Biochemist: The target is a bacterial DUF2007 domain-containing protein: MAFSLFRVKYVPVYTAFDVNRAWIVQEKLLCNGIKASIEVESCTQADLCASKASYSVCVPGNKANKAKELLDK

The starting binder is a nanobody, numbered sequentially along its chain: QVQLVESGGGLVQAGDSLTLSCAASGRTSILEGMGWFRQHPGKEREFVASIDLNGGSTYYADSVKGRFTISRDDVKNMVYLQMNSLKPEDTAVYYCAATTVRGGYEREQFYRYWGQGTQVTVSS

Backbone model:
């Protein structure tokens, strides 16, 4: 059985350097009916990874403005 | 909210096989990956195996490669860990975990949801 996730183009609306913060933002968006995912932007070099990981909370492009409004308040 | 419930742990002898199961419920559509971690007595929890729920890619710790297999059942929302050729050093509490982060499926800090753990004991 093929499991298929067709993704509408997702765009970042919030970036954190602590995954716990990204989870809080994701939950807020989900509770307001906006589907949200977290993408990790890992460093490409080992000596840069210790302090450079970032976490982007991404939403469907057509929900980006609503998401940003929710997060500004 | 996502809930994870492990089952299948127990006491077995060296050389035996055992299958652990993890049932996921709640808002499982947000999950990007699921995996297994284990904690030996007095030690930090360590990665065992994980699966990317979108692409199906699997990841294994070197200590279990060739002996353990992670798989999923999309119909039942289950993830399994088949453990073959068990050794006394495999004795640990095994935790099912799930992440909403895409990427880094071996990295414990990315896993938000955790089961209560199931004990696996391998006697010699």
């Amino acid at each position: 059985m093929a499991f298929s996730l067709f993704r509408v183009k997702y765009v970042p609306v919030y970036t954190a350097f602590d995954v716990n913060r990204a989870w809080i933002v994701q939950e807020k968006l989900l509770c307001n009916g906006i589907k949200a995912s977290i993408e990790v932007e890992s460093c490409t070099q080992a000596d840069l990874c210790a302090s450079k990981a970032s976490y982007s909370v991404c939403v469907p492009g057509n929900k980006a403005n609503k998401a940003k409004e929710l997060l500004d308040k | 909210q996502v809930q994870l419930v492990e089952s299948g742990g127990g006491l077995v002898q060296a050389g035996d096989s055992l299958t652990l199961s993890c049932a996921a419920s709640g808002r499982t559509s947000i999950l990007e990956g699921m995996g297994w971690f284990r904690q030996h007595p007095g030690k930090e929890r360590e990665f065992v195996a994980s699966i990317d729920l979108n692409g199906g890619s699997t990841y294994y710790a070197d200590s279990v490669k060739g002996r353990f297999t992670i798989s999923r059942d999309d119909v039942k929302n289950m993830v399994y860990l088949q453990m073959n050729s068990l050794k006394p050093e495999d004795t640990a509490v095994y935790y099912c975990a799930a992440t909403t982060v895409r990427g880094g499926y071996e990295r414990e800090q990315f896993y938000r949801y955790w089961g209560q753990g199931t004990q696996v004991t391998v006697s010699s």

Structural biologist: All the structures and effects here are computed predictions, with no experimental confirmation.

Biochemist: What is your best estimate for Ile30Tyr + Val101Ile + Tyr111Trp in the binder: does it strengthen, weaken or preserve binding?

Structural biologist: Roughly preserves it, by this estimate. These substitutions enlarge side chains in the CDR1 and CDR3 loops, but neither version has a reliable placement on the target, so I have no contacts to compare. The start remains our reference, the design to beat.

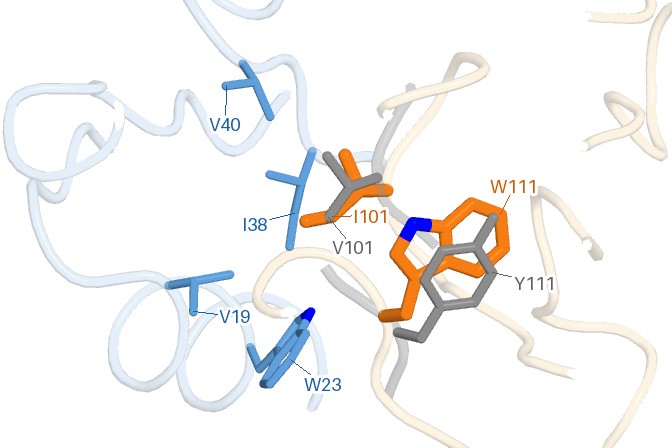
Val101Ile and Tyr111Trp, with old side chains in gray, new ones in orange, and target Val19, Trp23, Ile38 and Val40 in blue. These views use one predicted model apiece and draw its polar contacts as dashes; the description keeps to bonds found in a majority of the models.

Biochemist: Would Val101Thr + Arg102Glu + Gln109Met be expected to raise or lower binding?

Structural biologist: Lower it, the prediction says. This candidate makes position 101 more polar and reverses the charge at 102, but with both placements uncertain, I cannot trace the loss to a contact.

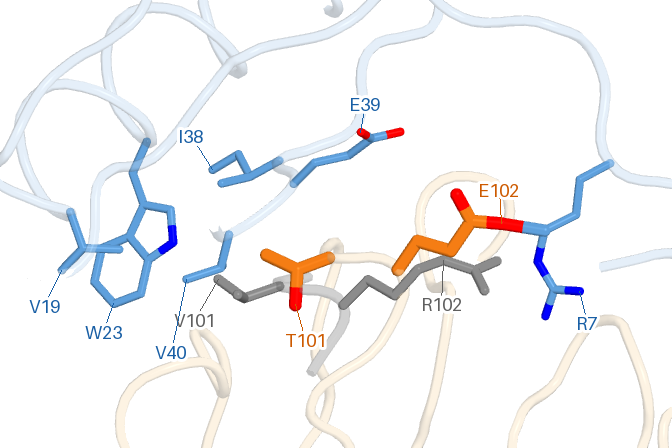
Arg102Glu and Val101Thr with target Arg7, Trp23, Ile38, Glu39 and Val40.

Biochemist: What would you expect Phe110Asn to do, if anything?

Structural biologist: Strengthen predicted binding greatly. The nanobody now takes a defined position, with its CDR3 Asn110 resting against target Tyr55 and hydrogen bonding to it. A small amide may suit this spot because it offers a polar partner, which a phenyl ring cannot. This candidate becomes the reference.

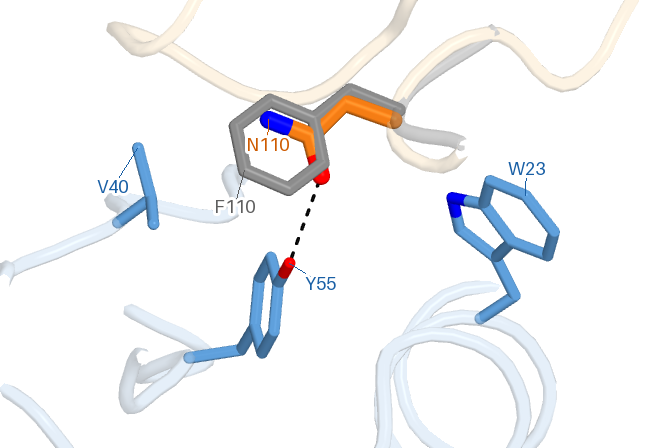
Phe110Asn with target Trp23, Val40 and Tyr55.

Biochemist: So if I introduce Gly103Leu, does binding go down?

Structural biologist: Yes, it is predicted to drop. Binder Gly103 only grazes target Val40, and leucine does no more despite its hydrophobic bulk. Perhaps the loop needs glycine's backbone freedom; the contacts alone don't explain it. We keep glycine.

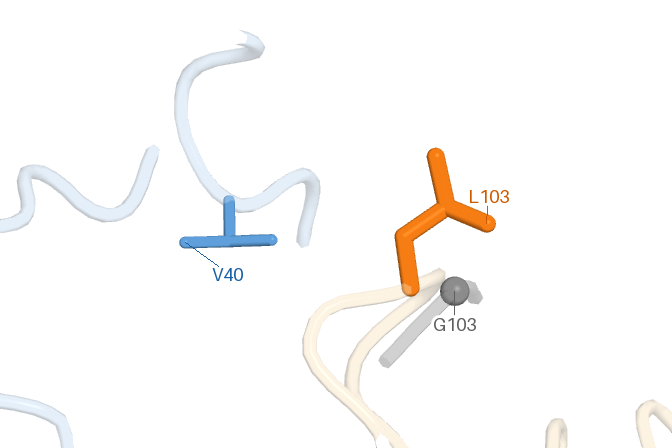
Gly103Leu with target Val40.

Biochemist: What is your estimate for Gly103Asp + Gly104Asp + Arg112His?

Structural biologist: Much weaker binding, as modelled. In the reference, both glycines skim target Val40 and binder Arg112 lies against target Trp23, whereas this candidate has no dependable placement. Neighbouring negative charges might disturb the loop, though the histidine could also be responsible.

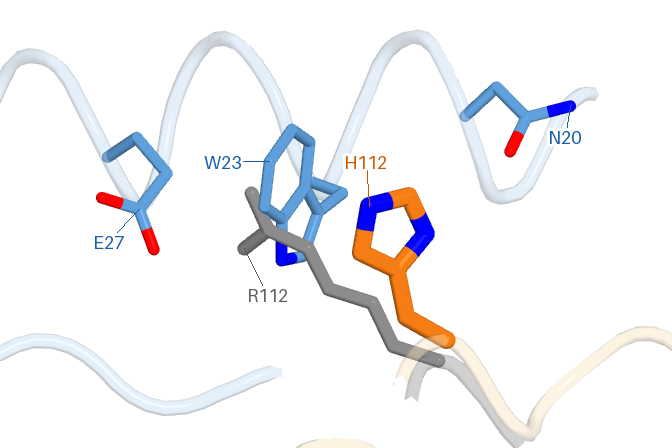
Arg112His with target Asn20, Trp23 and Glu27.

Biochemist: Relative to the reference, would Arg112Tyr raise or lower binding?

Structural biologist: Lower it, by the prediction. Tyrosine still leans on Trp23 in the target's helix, so pairing aromatic rings brings no automatic gain. The contacts don't reveal why arginine does better.

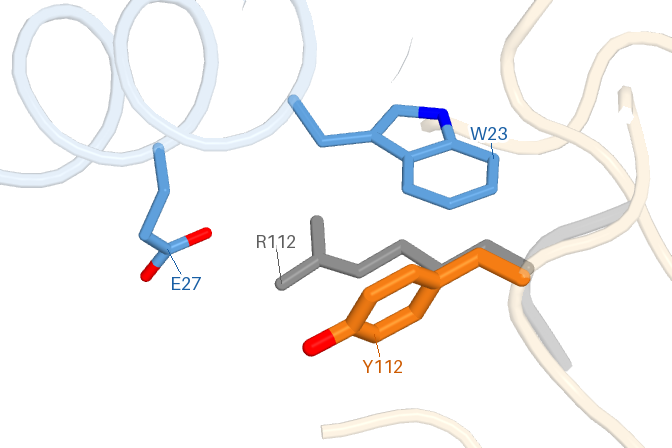
Arg112Tyr with target Trp23 and Glu27.

Biochemist: What should I expect from Val101Trp?

Structural biologist: A large loss in predicted binding. Binder Val101 nestles among Ile38, Val40 and Tyr55 on the target's strands. With tryptophan, the nanobody no longer docks convincingly. I infer that this hydrophobic patch has room for a compact side chain but not an indole.

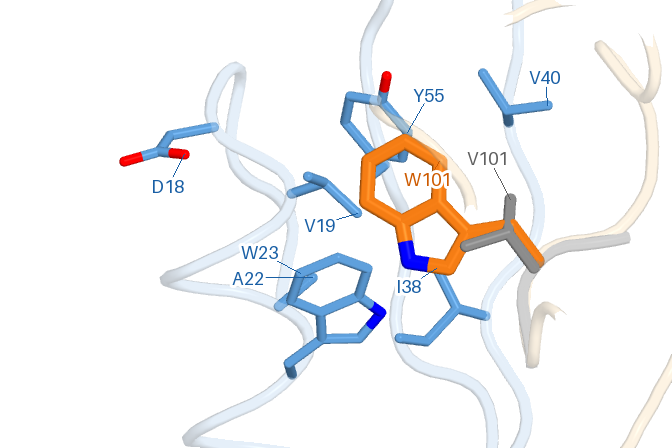
Val101Trp laid onto the reference's pose, with target Val19, Trp23, Ile38, Val40 and Tyr55.

Biochemist: If I introduce Arg112Thr, does binding go down?

Structural biologist: Yes, modelled binding drops sharply. Arginine lies along target Trp23, while threonine leaves the whole placement uncertain. Its branching next to the backbone may suit this stretch of CDR3 poorly. The reference still carries only Phe110Asn.

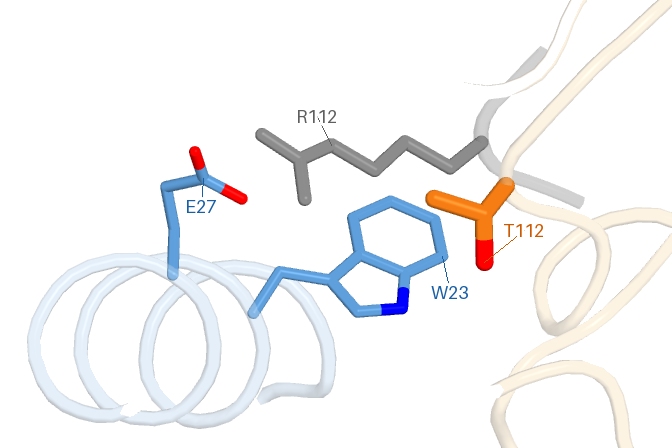
Arg112Thr with target Trp23 and Glu27.

Biochemist: Does Gly55Asp strengthen, weaken or preserve binding?

Structural biologist: About preserves it, by the computed estimate. The binder's position 55 is in CDR2, and neither residue there keeps any lasting contact with the target, which may be why the charge matters little. We don't carry it forward.

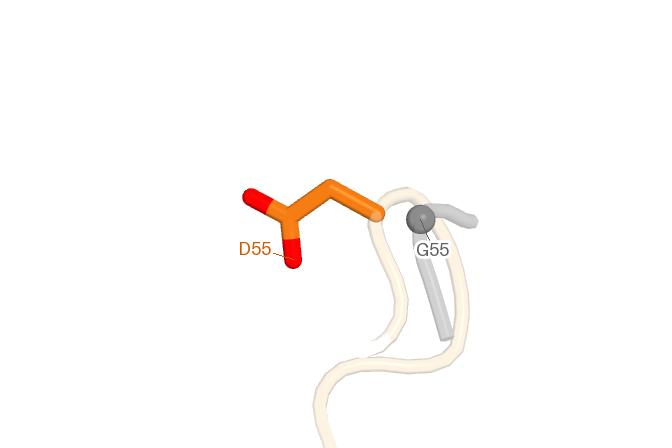
Gly55Asp, with no target residue near enough to draw.

Biochemist: Would Arg102Asn + Gln109Glu + Arg112Asn raise or lower binding?

Structural biologist: Raise it, in the prediction. Binder Asn102 retains arginine's backbone hydrogen bonds to the backbone of target Ile38 and Val40, much as neighbouring strands pair. It also still rests against target Glu39, and now hydrogen bonds to it. Binder Glu109, like the glutamine, only brushes target Val19, Trp23 and Tyr55.

Binder Asn112 keeps the packing against target Trp23, so that contact needs neither length nor charge, and the binder's unchanged Thr100 gains a hydrogen bond to the same tryptophan. The added bonds plausibly help, but I cannot credit any single substitution. All three enter the reference.

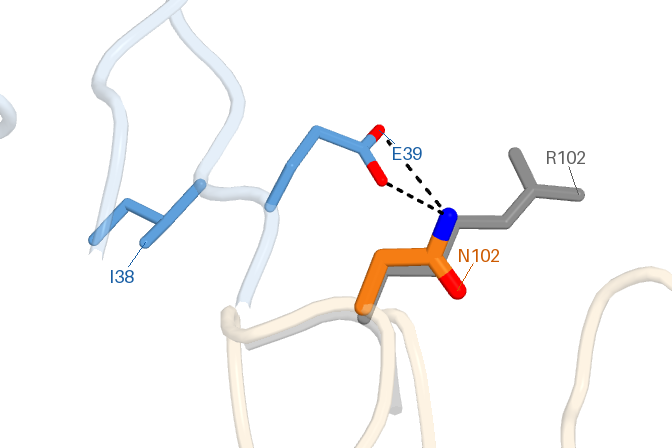
Arg102Asn with target Ile38 and Glu39.

Biochemist: What would you expect Gly104Ala + Arg107Gln to do?

Structural biologist: I would expect stronger binding. Alanine touches target Val40 as lightly as glycine does, and neither residue at binder position 107 engages the target consistently, so the contacts leave the gain unexplained. Alanine might stiffen the loop, or losing the charge might help. Both join the reference.

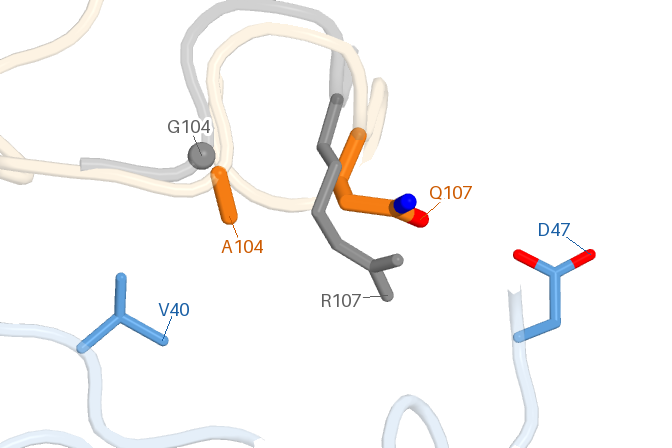
Arg107Gln and Gly104Ala with target Val40 and Asp47.

Biochemist: With Gln107Arg + Glu109Phe + Tyr111Ser, does binding go down?

Structural biologist: Yes, it falls steeply in the prediction. The nanobody sits differently, with its Arg107 forming a new salt bridge to target Glu39. Meanwhile, binder position 109 loses its light touch on target Val19, Trp23 and Tyr55, and position 111 no longer brushes Trp23. A salt bridge gained in a different arrangement need not mean a better interface.

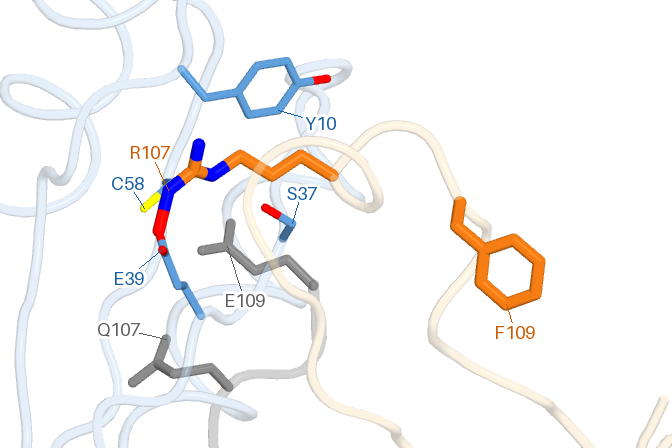
Glu109Phe and Gln107Arg, with the reference laid onto the candidate's pose, beside target Tyr10, Ser37, Glu39 and Cys58.

Biochemist: Your best estimate for Arg27Tyr + Asn110Trp?

Structural biologist: It greatly weakens computed binding. In the reference, binder Arg27 forms a salt bridge with target Glu27, and binder Asn110 hydrogen bonds to target Tyr55. With aromatics replacing both, no clear docking emerges, and either change could be to blame.

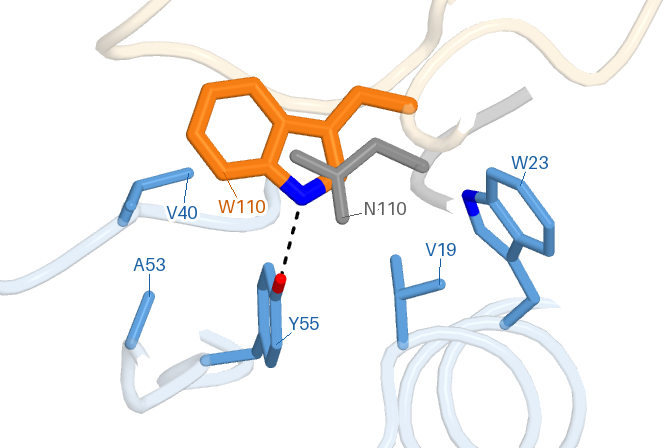
Asn110Trp with target Val19, Trp23, Val40, Ala53 and Tyr55.

Biochemist: Would Arg27Leu alone raise or lower binding?

Structural biologist: Lower it a great deal, as predicted. The salt bridge to target Glu27 disappears, and leucine finds no stable contact in its place. This isolates the CDR1 position and suggests that arginine's reach and positive charge help hold the target's helix.

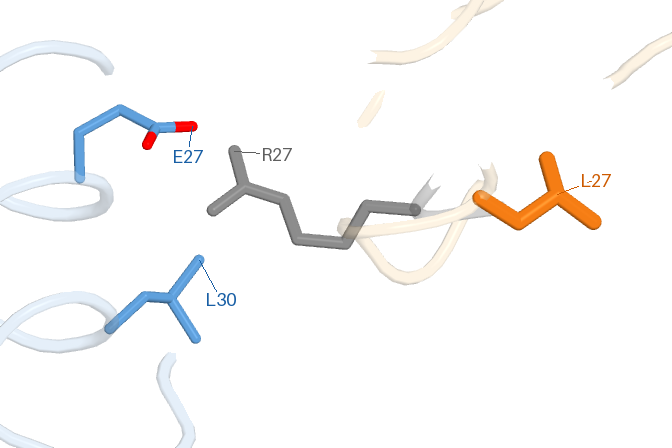
Arg27Leu with target Glu27 and Leu30.

Biochemist: What would Asn102Gln do, if anything?

Structural biologist: Weaken predicted binding. The backbone bonds to target Ile38 and Val40 survive, but the hydrogen bond and packing with Glu39 are lost. Glutamine carries the same amide one methylene farther out, which apparently misplaces it. Asparagine stays.

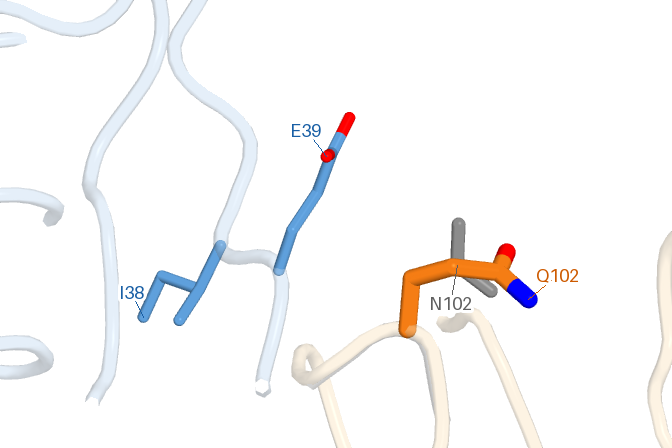
Asn102Gln with target Ile38 and Glu39.

Biochemist: If I introduce Ile30Tyr + Asn102Tyr + Asn112Val, does binding go down?

Structural biologist: Yes, the expected drop is large. In the reference, binder Ile30 meets target Leu30, Asn102 engages target Glu39, and Asn112 rests on target Trp23. The candidate has no trustworthy placement. The tyrosines may crowd their sites, and valine branches like the threonine tried at 112, but I cannot separate these effects.

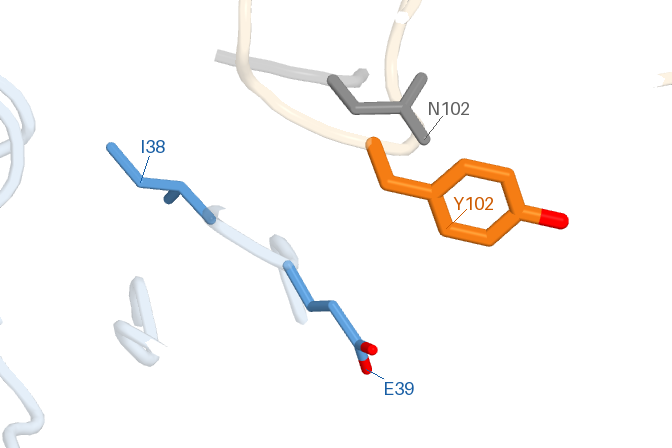
Asn102Tyr with target Ile38 and Glu39.

Biochemist: Does Val101Lys + Tyr111Met strengthen, weaken or preserve binding?

Structural biologist: Weakens it severely, by the computed estimate, and the docking becomes uncertain. Lysine would bring a charge to valine's hydrophobic seat among target Ile38, Val40 and Tyr55. That seems costly, although replacing binder Tyr111, which skims target Trp23, may contribute.

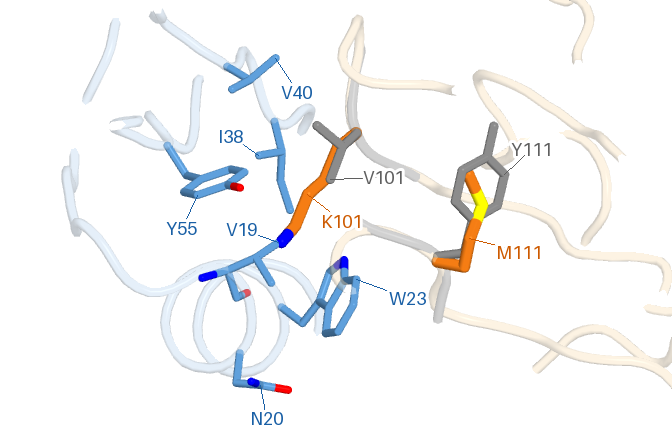
Val101Lys and Tyr111Met laid onto the reference's pose, with target Trp23, Ile38, Val40 and Tyr55.

Biochemist: Would Thr100Val + Gln107Arg + Glu109Phe raise or lower binding?

Structural biologist: Lower it substantially, as modelled, with no settled placement. Binder Thr100 hydrogen bonds to target Trp23 and Gln26, and valine copies its shape without the hydroxyl. The other two positions have little contact in the reference, but the same substitutions appear in an earlier poor candidate, so I cannot single out the hydroxyl.

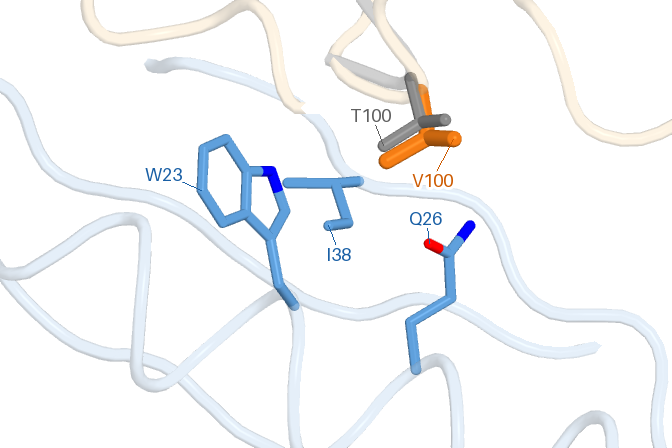
Thr100Val with target Trp23, Gln26 and Ile38.

Biochemist: What would you expect from Val101Ser + Tyr111Pro + Asn112Ser?

Structural biologist: Far weaker predicted binding, again without a reliable docking. The serines offer less surface where binder Val101 meets the target's hydrophobic patch and Asn112 meets target Trp23. Proline, replacing a tyrosine that only skims that tryptophan, might also distort the backbone. The reference stands.

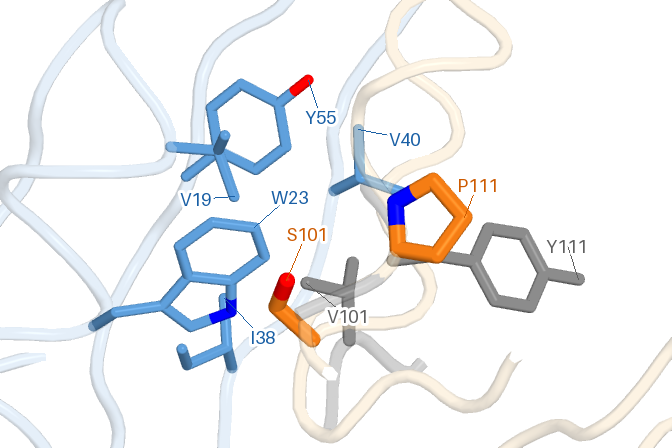
Val101Ser and Tyr111Pro laid onto the reference's pose, with target Val19, Trp23, Ile38, Val40 and Tyr55.

Biochemist: Which design comes out best overall?

Structural biologist: The one carrying Arg102Asn + Gly104Ala + Arg107Gln + Gln109Glu + Phe110Asn + Arg112Asn, all in CDR3. It is predicted to bind far better than the start, with moderate confidence in its interface. Its sequence is: QVQLVESGGGLVQAGDSLTLSCAASGRTSILEGMGWFRQHPGKEREFVASIDLNGGSTYYADSVKGRFTISRDDVKNMVYLQMNSLKPEDTAVYYCAATTVNGAYEQEENYNYWGQGTQVTVSS

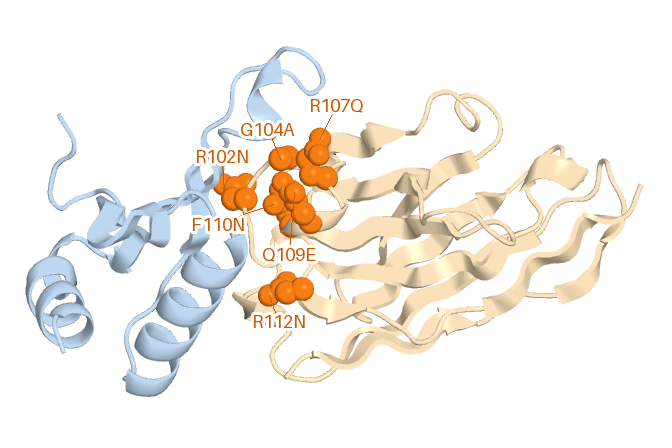
The final complex, with the target in pale blue, the binder in pale orange, and side chains that differ from the start as orange spheres.

Biochemist: So what does this target want from a binder?

Structural biologist: The predictions favor engaging its strands and helix together. Along the strands, they favor a compact hydrophobic valine at binder position 101, against target Ile38, Val40 and Tyr55. Small amides suit the polar contacts: binder Asn110 bonds to target Tyr55, and binder Asn102 reaches target Glu39 while its backbone pairs with the strand.

On the helix, they favor a positive arginine at binder position 27, facing target Glu27. Binder Ile30 meets target Leu30, Thr100 bonds to target Trp23 and Gln26, and Asn112 rests on that tryptophan, though the case for these three comes only from combined substitutions.

In the binder, the predictions argue against tryptophan at 101, and less directly against polar or charged residues there. They also disfavor large aromatics at 110, a longer amide at 102, leucine for Gly103, tyrosine or threonine at 112, and giving up the salt bridge from Arg27.